A phenylalanine, set in a loop close to two arginines, stands out on the otherwise mostly aliphatic and charged surface studied here. That surface belongs to a bacterial WYL domain-containing protein, represented by a sequence that may be just one of its domains. The binder was a 112-residue nanobody. Nothing was measured at the bench: all structures and effects on binding came from computational prediction.

Target sequence: MDRDIRRAIANKRLIELLYESKRRVAEPHDYGIQKGAAKLLVYQVGGESSSRIPGWKHLDVAKIERLVVLDQAFRGSRGAAHRHHKSWDVLFARVE

Starting nanobody: EVQLVESGGGLVQAGGSLRLSCVASGITVGTALLAWYRQPPGNERDWVATIYHSLILYADSVKGRFTVSRDNAKNTLYLQMNSLEPEDTATYYCWDHLSDIWGQGTLVTVSS

Numbering runs sequentially along each chain and follows no antibody scheme. In the starting model, the nanobody's framework residues Tyr37, Glu44, Trp47 and Asp60 met target Lys22 and the stretch from Gly46 to Pro54. CDR1 and CDR2 reached target Glu16, Arg23, Leu70 and Gln72, while CDR3 lay against Leu14, Glu27, Val45, Arg75 and that phenylalanine, Phe74. All edits were in the nanobody, and each mutant was made from, and compared with, the best design so far.

## Mutant 1: Thr31Ser

Thr31, in CDR1, only grazed target Gln72. Replacing it with serine was predicted to leave binding essentially unchanged. Serine made the same faint contact, suggesting that the threonine methyl group contributed little. The starting design was retained.

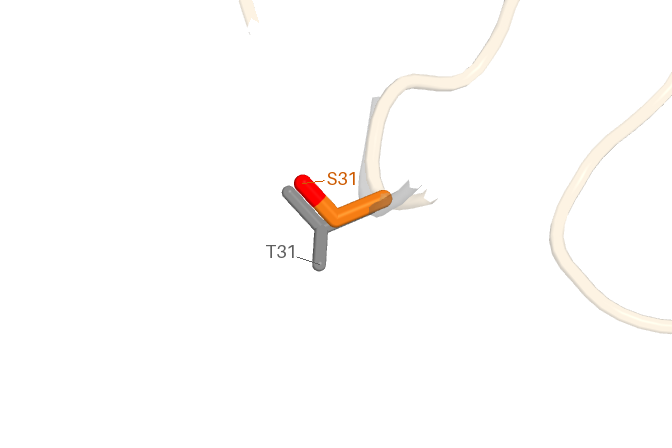
Thr31Ser, with the old side chain in gray and the new one in orange; target residues, blue in the close-ups, are too distant to be drawn here. Only one of the repeated predictions is pictured each time, with dashes for its possible hydrogen bonds; the text follows the consensus of the predictions, so the two can differ.

## Mutant 2: Leu98Gln

Leu98, in CDR3, hydrogen-bonded through its backbone to target Arg75. The glutamine mutant was expected to be a weaker binder and was dropped. The backbone bond survived, but elsewhere nanobody Glu44 lost its salt bridge with target Arg52. That loss may have mattered, although the local contacts did not explain how it arose.

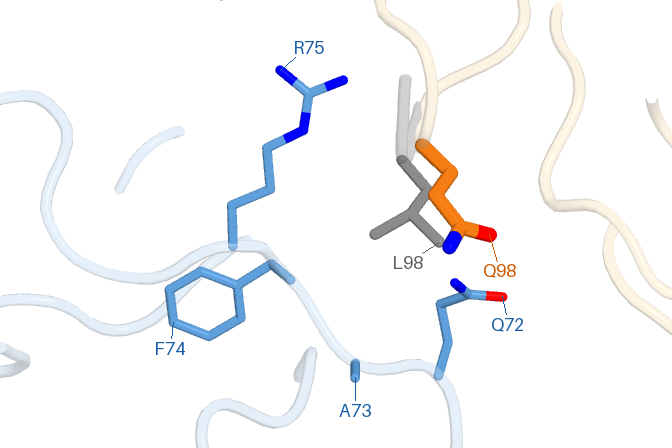
Leu98Gln beside target Gln72, Ala73, Phe74 and Arg75.

## Mutant 3: Tyr52Gln/Leu57His

Both edits fell in CDR2. Tyr52 packed against target Leu70 and Gln72 and hydrogen-bonded to the Gln72 backbone, while Leu57 rested on target Arg23. Together the edits were predicted to diminish binding sharply, and they were discarded. The mutant could not be placed reliably on the target. Making two packing residues more polar may have been too costly, but this pair could not show the share of each.

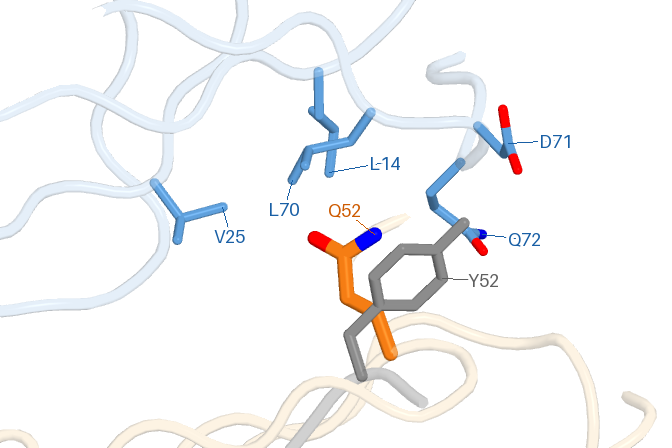
Tyr52Gln with target Leu14, Val25, Leu70, Asp71 and Gln72.

## Mutant 4: His97Glu

His97, in CDR3, nestled among target Leu14, Val45 and Phe74 and formed a hydrogen bond with target Glu27. With glutamate there, a far weaker binder was expected, so histidine stayed. No dependable binding arrangement emerged. Histidine offers both a flat ring for nonpolar neighbors and a hydrogen-bond donor for a carboxylate, and glutamate probably served neither role.

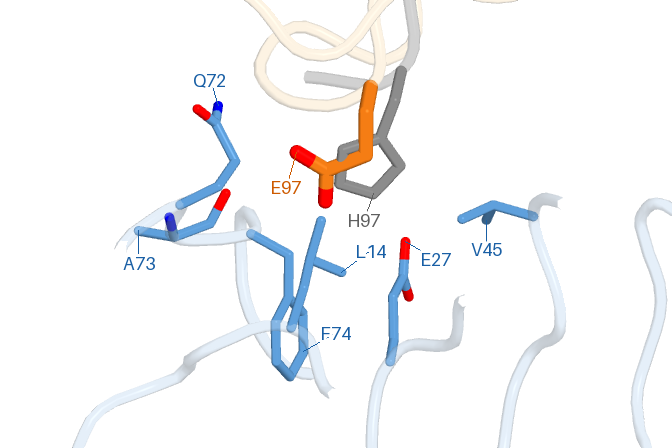
His97Glu among target Leu14, Glu27, Val45 and Phe74.

## Mutant 5: Leu57Thr

This edit changed only Leu57, the CDR2 residue lying against target Arg23. It was predicted to diminish binding greatly and was not kept. The nanobody's position became uncertain. Leucine can cover the aliphatic part of an arginine side chain, which the shorter, more polar threonine may have failed to do. This sensitivity also meant that the Tyr52Gln/Leu57His result could not be pinned on position 52.

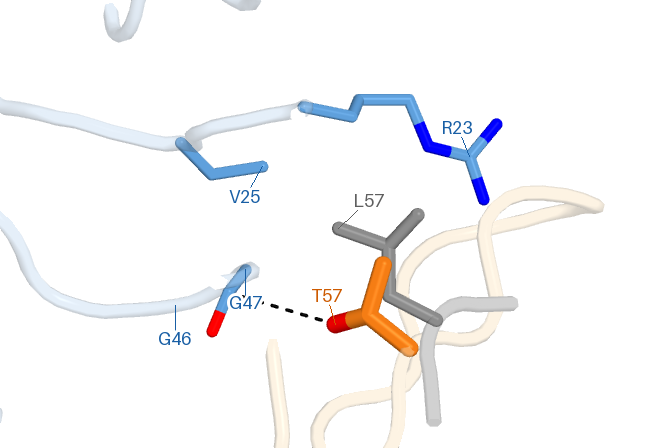
Leu57Thr near target Arg23, Val25, Gly46 and Gly47.

## Mutant 6: Thr50Tyr

Thr50, in CDR2, lightly brushed target Val45, Gly46 and Gly47. Tyrosine was expected to make the nanobody a much weaker binder, and the edit was rejected. The model gave no trustworthy complex. Glycines let a partner come very close to the target backbone, so there was plausibly no room for a large ring.

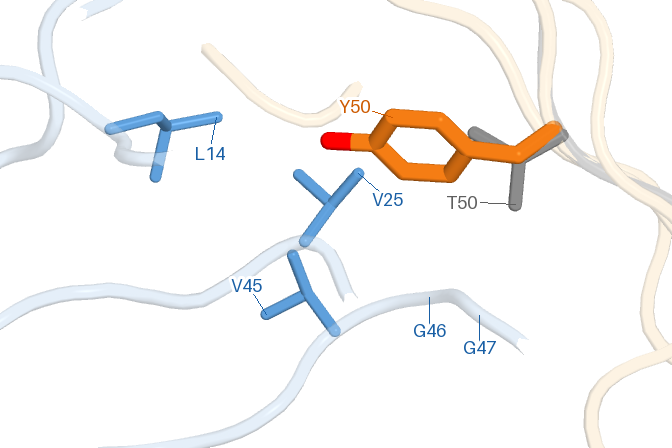
Thr50Tyr facing target Val45, Gly46 and Gly47, with Leu14 and Val25 nearby.

## Mutant 7: Thr31Ile

Thr31, with its marginal contact to target Gln72, was changed to a larger, nonpolar residue. The mutant was expected to bind about as well as the starting design, which remained the best design so far. Isoleucine likewise only skimmed Gln72. With serine also neutral, this CDR1 position seemed too peripheral for modest changes to matter.

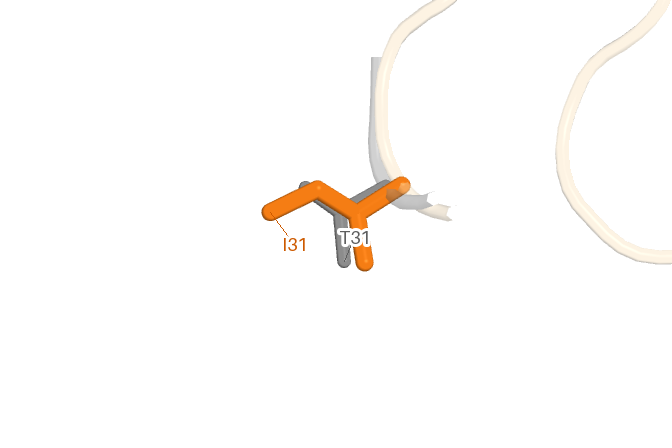
Thr31Ile, with no target residue near enough to be drawn.

## Mutant 8: His97Asp

Aspartate replaced the CDR3 histidine that touched target Leu14, Val45 and Phe74 and bonded to Glu27. The edit was predicted to diminish binding severely and was set aside. As with glutamate, the complex could not be modelled with confidence. Losing the ring and its donor was again the likely cause, perhaps compounded by an acid facing Glu27.

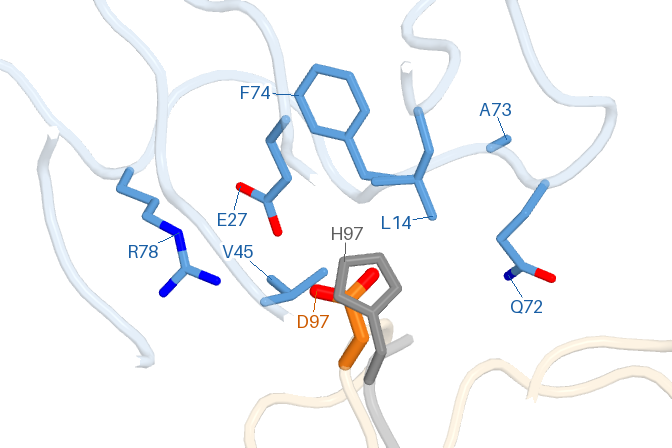
His97Asp with target Leu14, Glu27, Val45, Phe74 and Arg78.

## Mutant 9: Tyr52His

Tyr52 in CDR2, which leaned on target Leu70 and Gln72 and bonded to the Gln72 backbone, became histidine. This was predicted to boost binding substantially, and the mutant became the best design so far. His52 still packed against Gln72, but the Leu70 contact and the hydrogen bond were gone, as was the contact between nanobody Leu55 and target Glu16. These losses did not explain the gain; possibly a smaller side chain let the loop sit more comfortably.

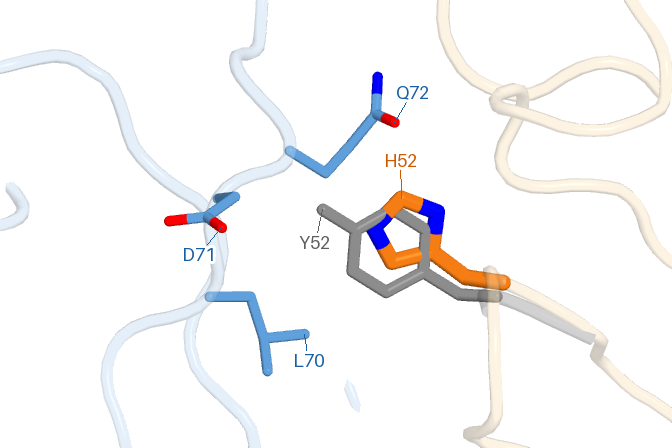
Tyr52His beside target Leu70, Asp71 and Gln72.

## Mutant 10: His97Arg

On the His52 background, arginine took the place of His97 between target Leu14, Val45, Phe74 and Glu27. A much weaker binder was expected, and the edit was abandoned. No reliable placement was found, even though arginine could in principle pair with Glu27. Since both charges had fared poorly, the site probably depended on histidine's compact shape and hydrogen bonding together.

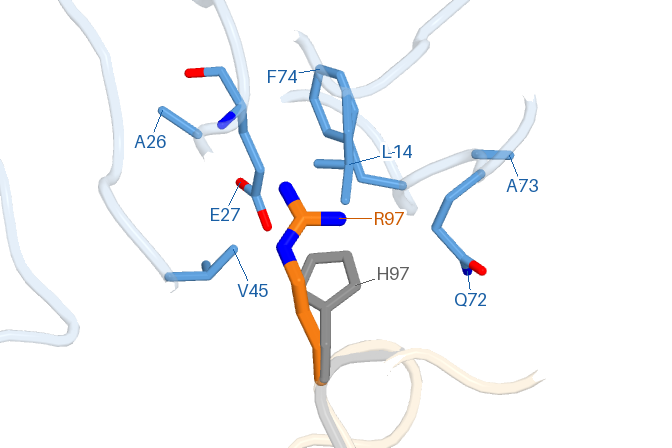
His97Arg, laid onto the earlier design's pose, with target Leu14, Glu27, Val45 and Phe74.

## Mutant 11: Tyr58Arg/Leu98Phe

Tyr58, in CDR2, had only glancing contact with target Glu48, and Leu98, in CDR3, made its backbone bond to target Arg75. The combination was predicted to diminish binding drastically, so neither edit was carried forward. The binding geometry was left unresolved. Phenylalanine might have crowded the Arg75 loop, or losing tyrosine might have unsettled CDR2, but the effects could not be separated.

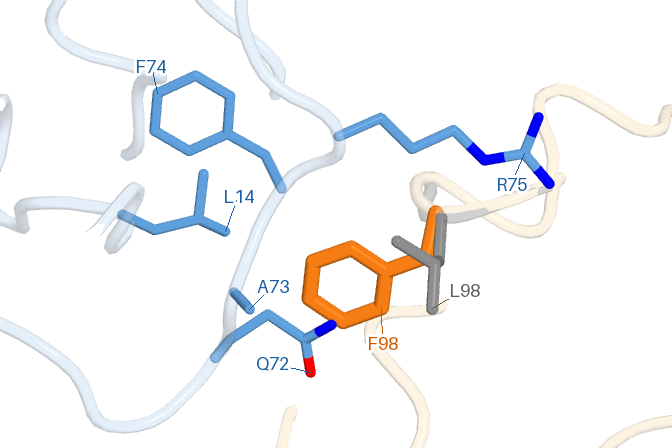
Leu98Phe, laid onto the earlier design's pose, near target Ala73, Phe74 and Arg75.

## Mutant 12: His53Lys/Asp100Glu

Neither His53 in CDR2 nor Asp100 in CDR3 had a consistent contact with the target. The double mutant was expected to be a stronger binder and took over as the best design so far. Lys53 formed a salt bridge with target Asp71, and Glu100 formed one with target Arg78. In the framework, Arg45 gained a backbone hydrogen bond to target Arg52, while Tyr37 lost a bond to the backbone of target Val45. Longer side chains apparently brought complementary charges within reach, though neither edit could be credited alone.

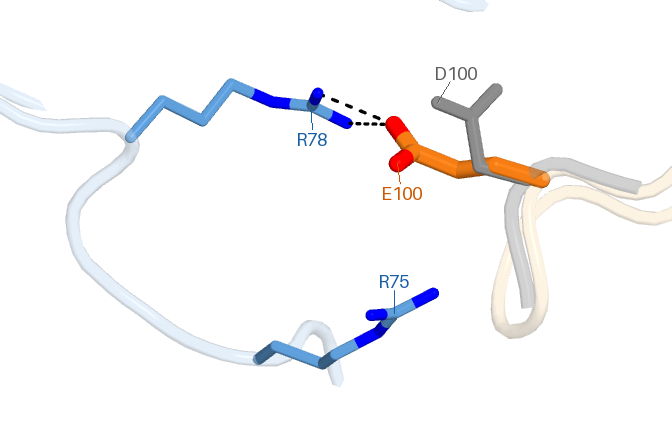
Asp100Glu with target Arg75 and Arg78.

## Mutant 13: Ala59Asn/Glu100Trp

Ala59, in CDR2, sat at the edge of contact with target Glu48, and Glu100, in CDR3, held the salt bridge to target Arg78. Changing both was predicted to diminish binding markedly, and the pair was dropped. The model no longer settled on a credible complex. Tryptophan could not supply the negative charge for Arg78, but the larger side chain at position 59 may also have contributed.

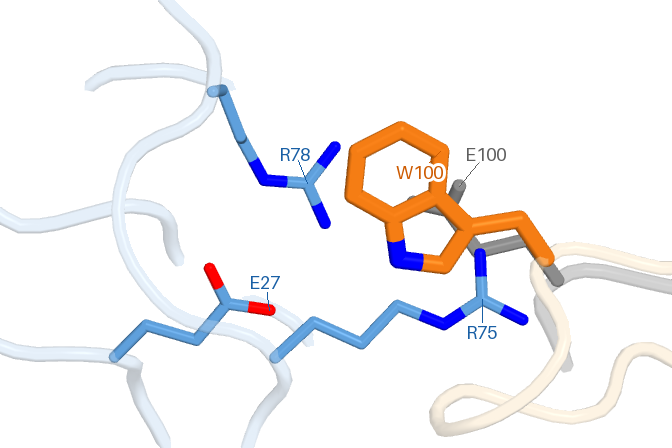
Glu100Trp near target Glu27, Arg75 and Arg78.

## Mutant 14: Lys53Tyr

Lys53, in CDR2, was paired with target Asp71 through a salt bridge. The tyrosine mutant was expected to be a far weaker binder, so lysine was retained. Tyr53 found no lasting partner on the target. Like the original histidine, it made no bridge, suggesting that a long, positive side chain suited this position better than a ring.

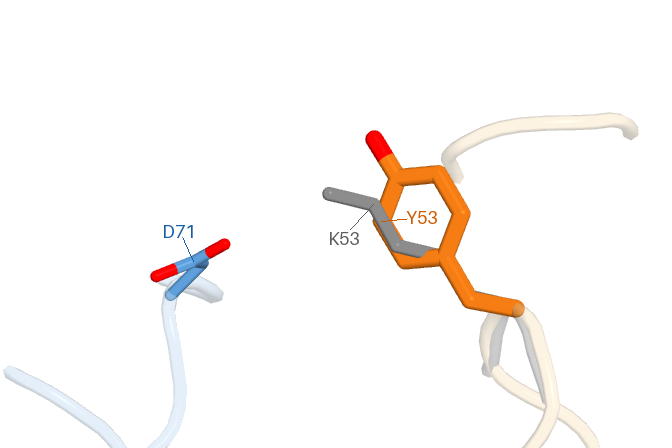
Lys53Tyr opposite target Asp71.

## Mutant 15: His52Leu

In the best design so far, CDR2 residue His52 packed against target Gln72 and by now also hydrogen-bonded to target Asp71. Leucine was predicted to boost binding, and it was adopted. Leu52 kept the Gln72 contact without the hydrogen bond, and nanobody Thr50 now packed against target Gly46. Across tyrosine, histidine and leucine, a snug fit thus appeared to count for more than hydrogen bonding.

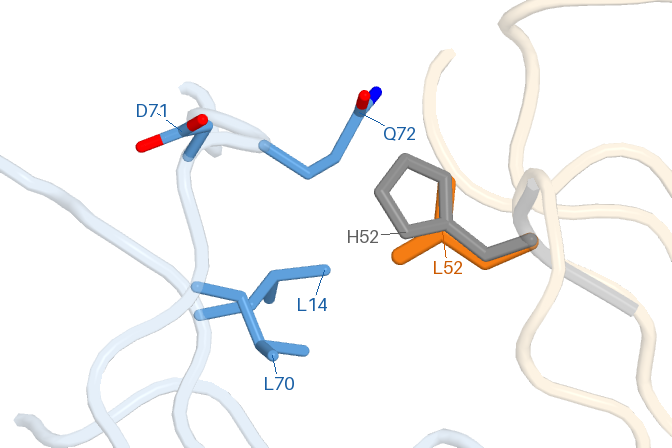
His52Leu with target Leu14, Leu70, Asp71 and Gln72.

## Mutant 16: Leu33Phe

Leu33, in CDR1, was at this stage only loosely in touch with target Leu14, Val25, Val45 and Gln72. Phenylalanine was expected to give a weaker binder and was not kept. Its ring did pack against Leu14, Val25 and Val45, but nanobody Thr50 lost its contact with target Gly46. The extra bulk may have filled one hydrophobic patch while propping the neighboring surface away.

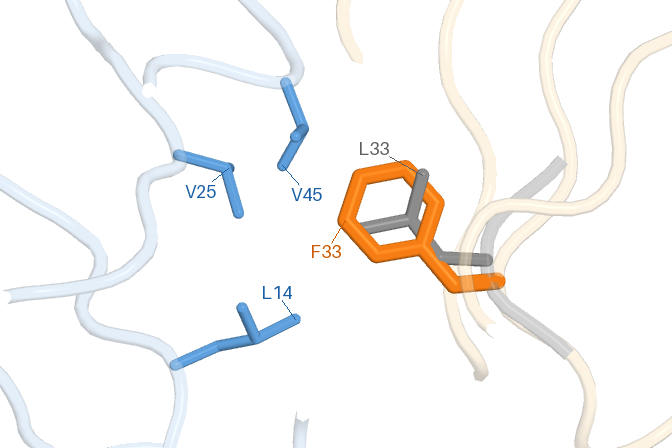
Leu33Phe against target Leu14, Val25 and Val45.

## The final design and what the target favors

The best design overall was mutant 15, which differed from the start by Tyr52Leu/His53Lys/Asp100Glu. It was expected to be a much stronger binder than the starting nanobody, and its interface was modelled with confidence.

Final nanobody: EVQLVESGGGLVQAGGSLRLSCVASGITVGTALLAWYRQPPGNERDWVATILKSLILYADSVKGRFTVSRDNAKNTLYLQMNSLEPEDTATYYCWDHLSEIWGQGTLVTVSS

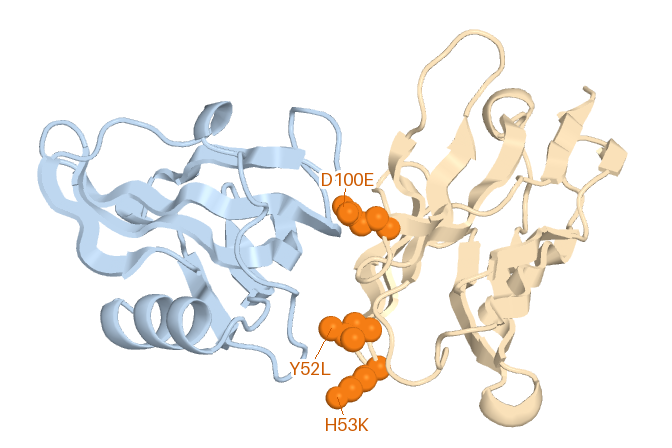
The final complex, with the target in pale blue, the nanobody in pale orange and the side chains that differ from the start as orange spheres.

The predictions favored histidine at nanobody position 97, packed among target Leu14, Val45 and Phe74 and bonded to Glu27. They favored leucine at 57 against target Arg23, at 52 against Gln72 and at 98 beside Arg75, along with the small Thr50 against Gly46. Long charged side chains were favored as a pair: Glu100 bridged to target Arg78, and Lys53 could reach target Asp71, although that bridge was not among the final model's contacts.

Several unedited residues also carried the modelled interface. Tyr37, Trp47 and Trp95 supplied aromatic packing around target Val45 to Glu48, Ile53 and Pro54, while Glu44 and Asp60 paired with target Arg52 and Lys22, respectively.

Position 31 tolerated both replacements tried. The predictions argued against acids or arginine at 97, threonine at 57, glutamine at 98, and large aromatic rings at 33, 50 and 53. Overall, they favored a close fit flanked by complementary charges over added bulk.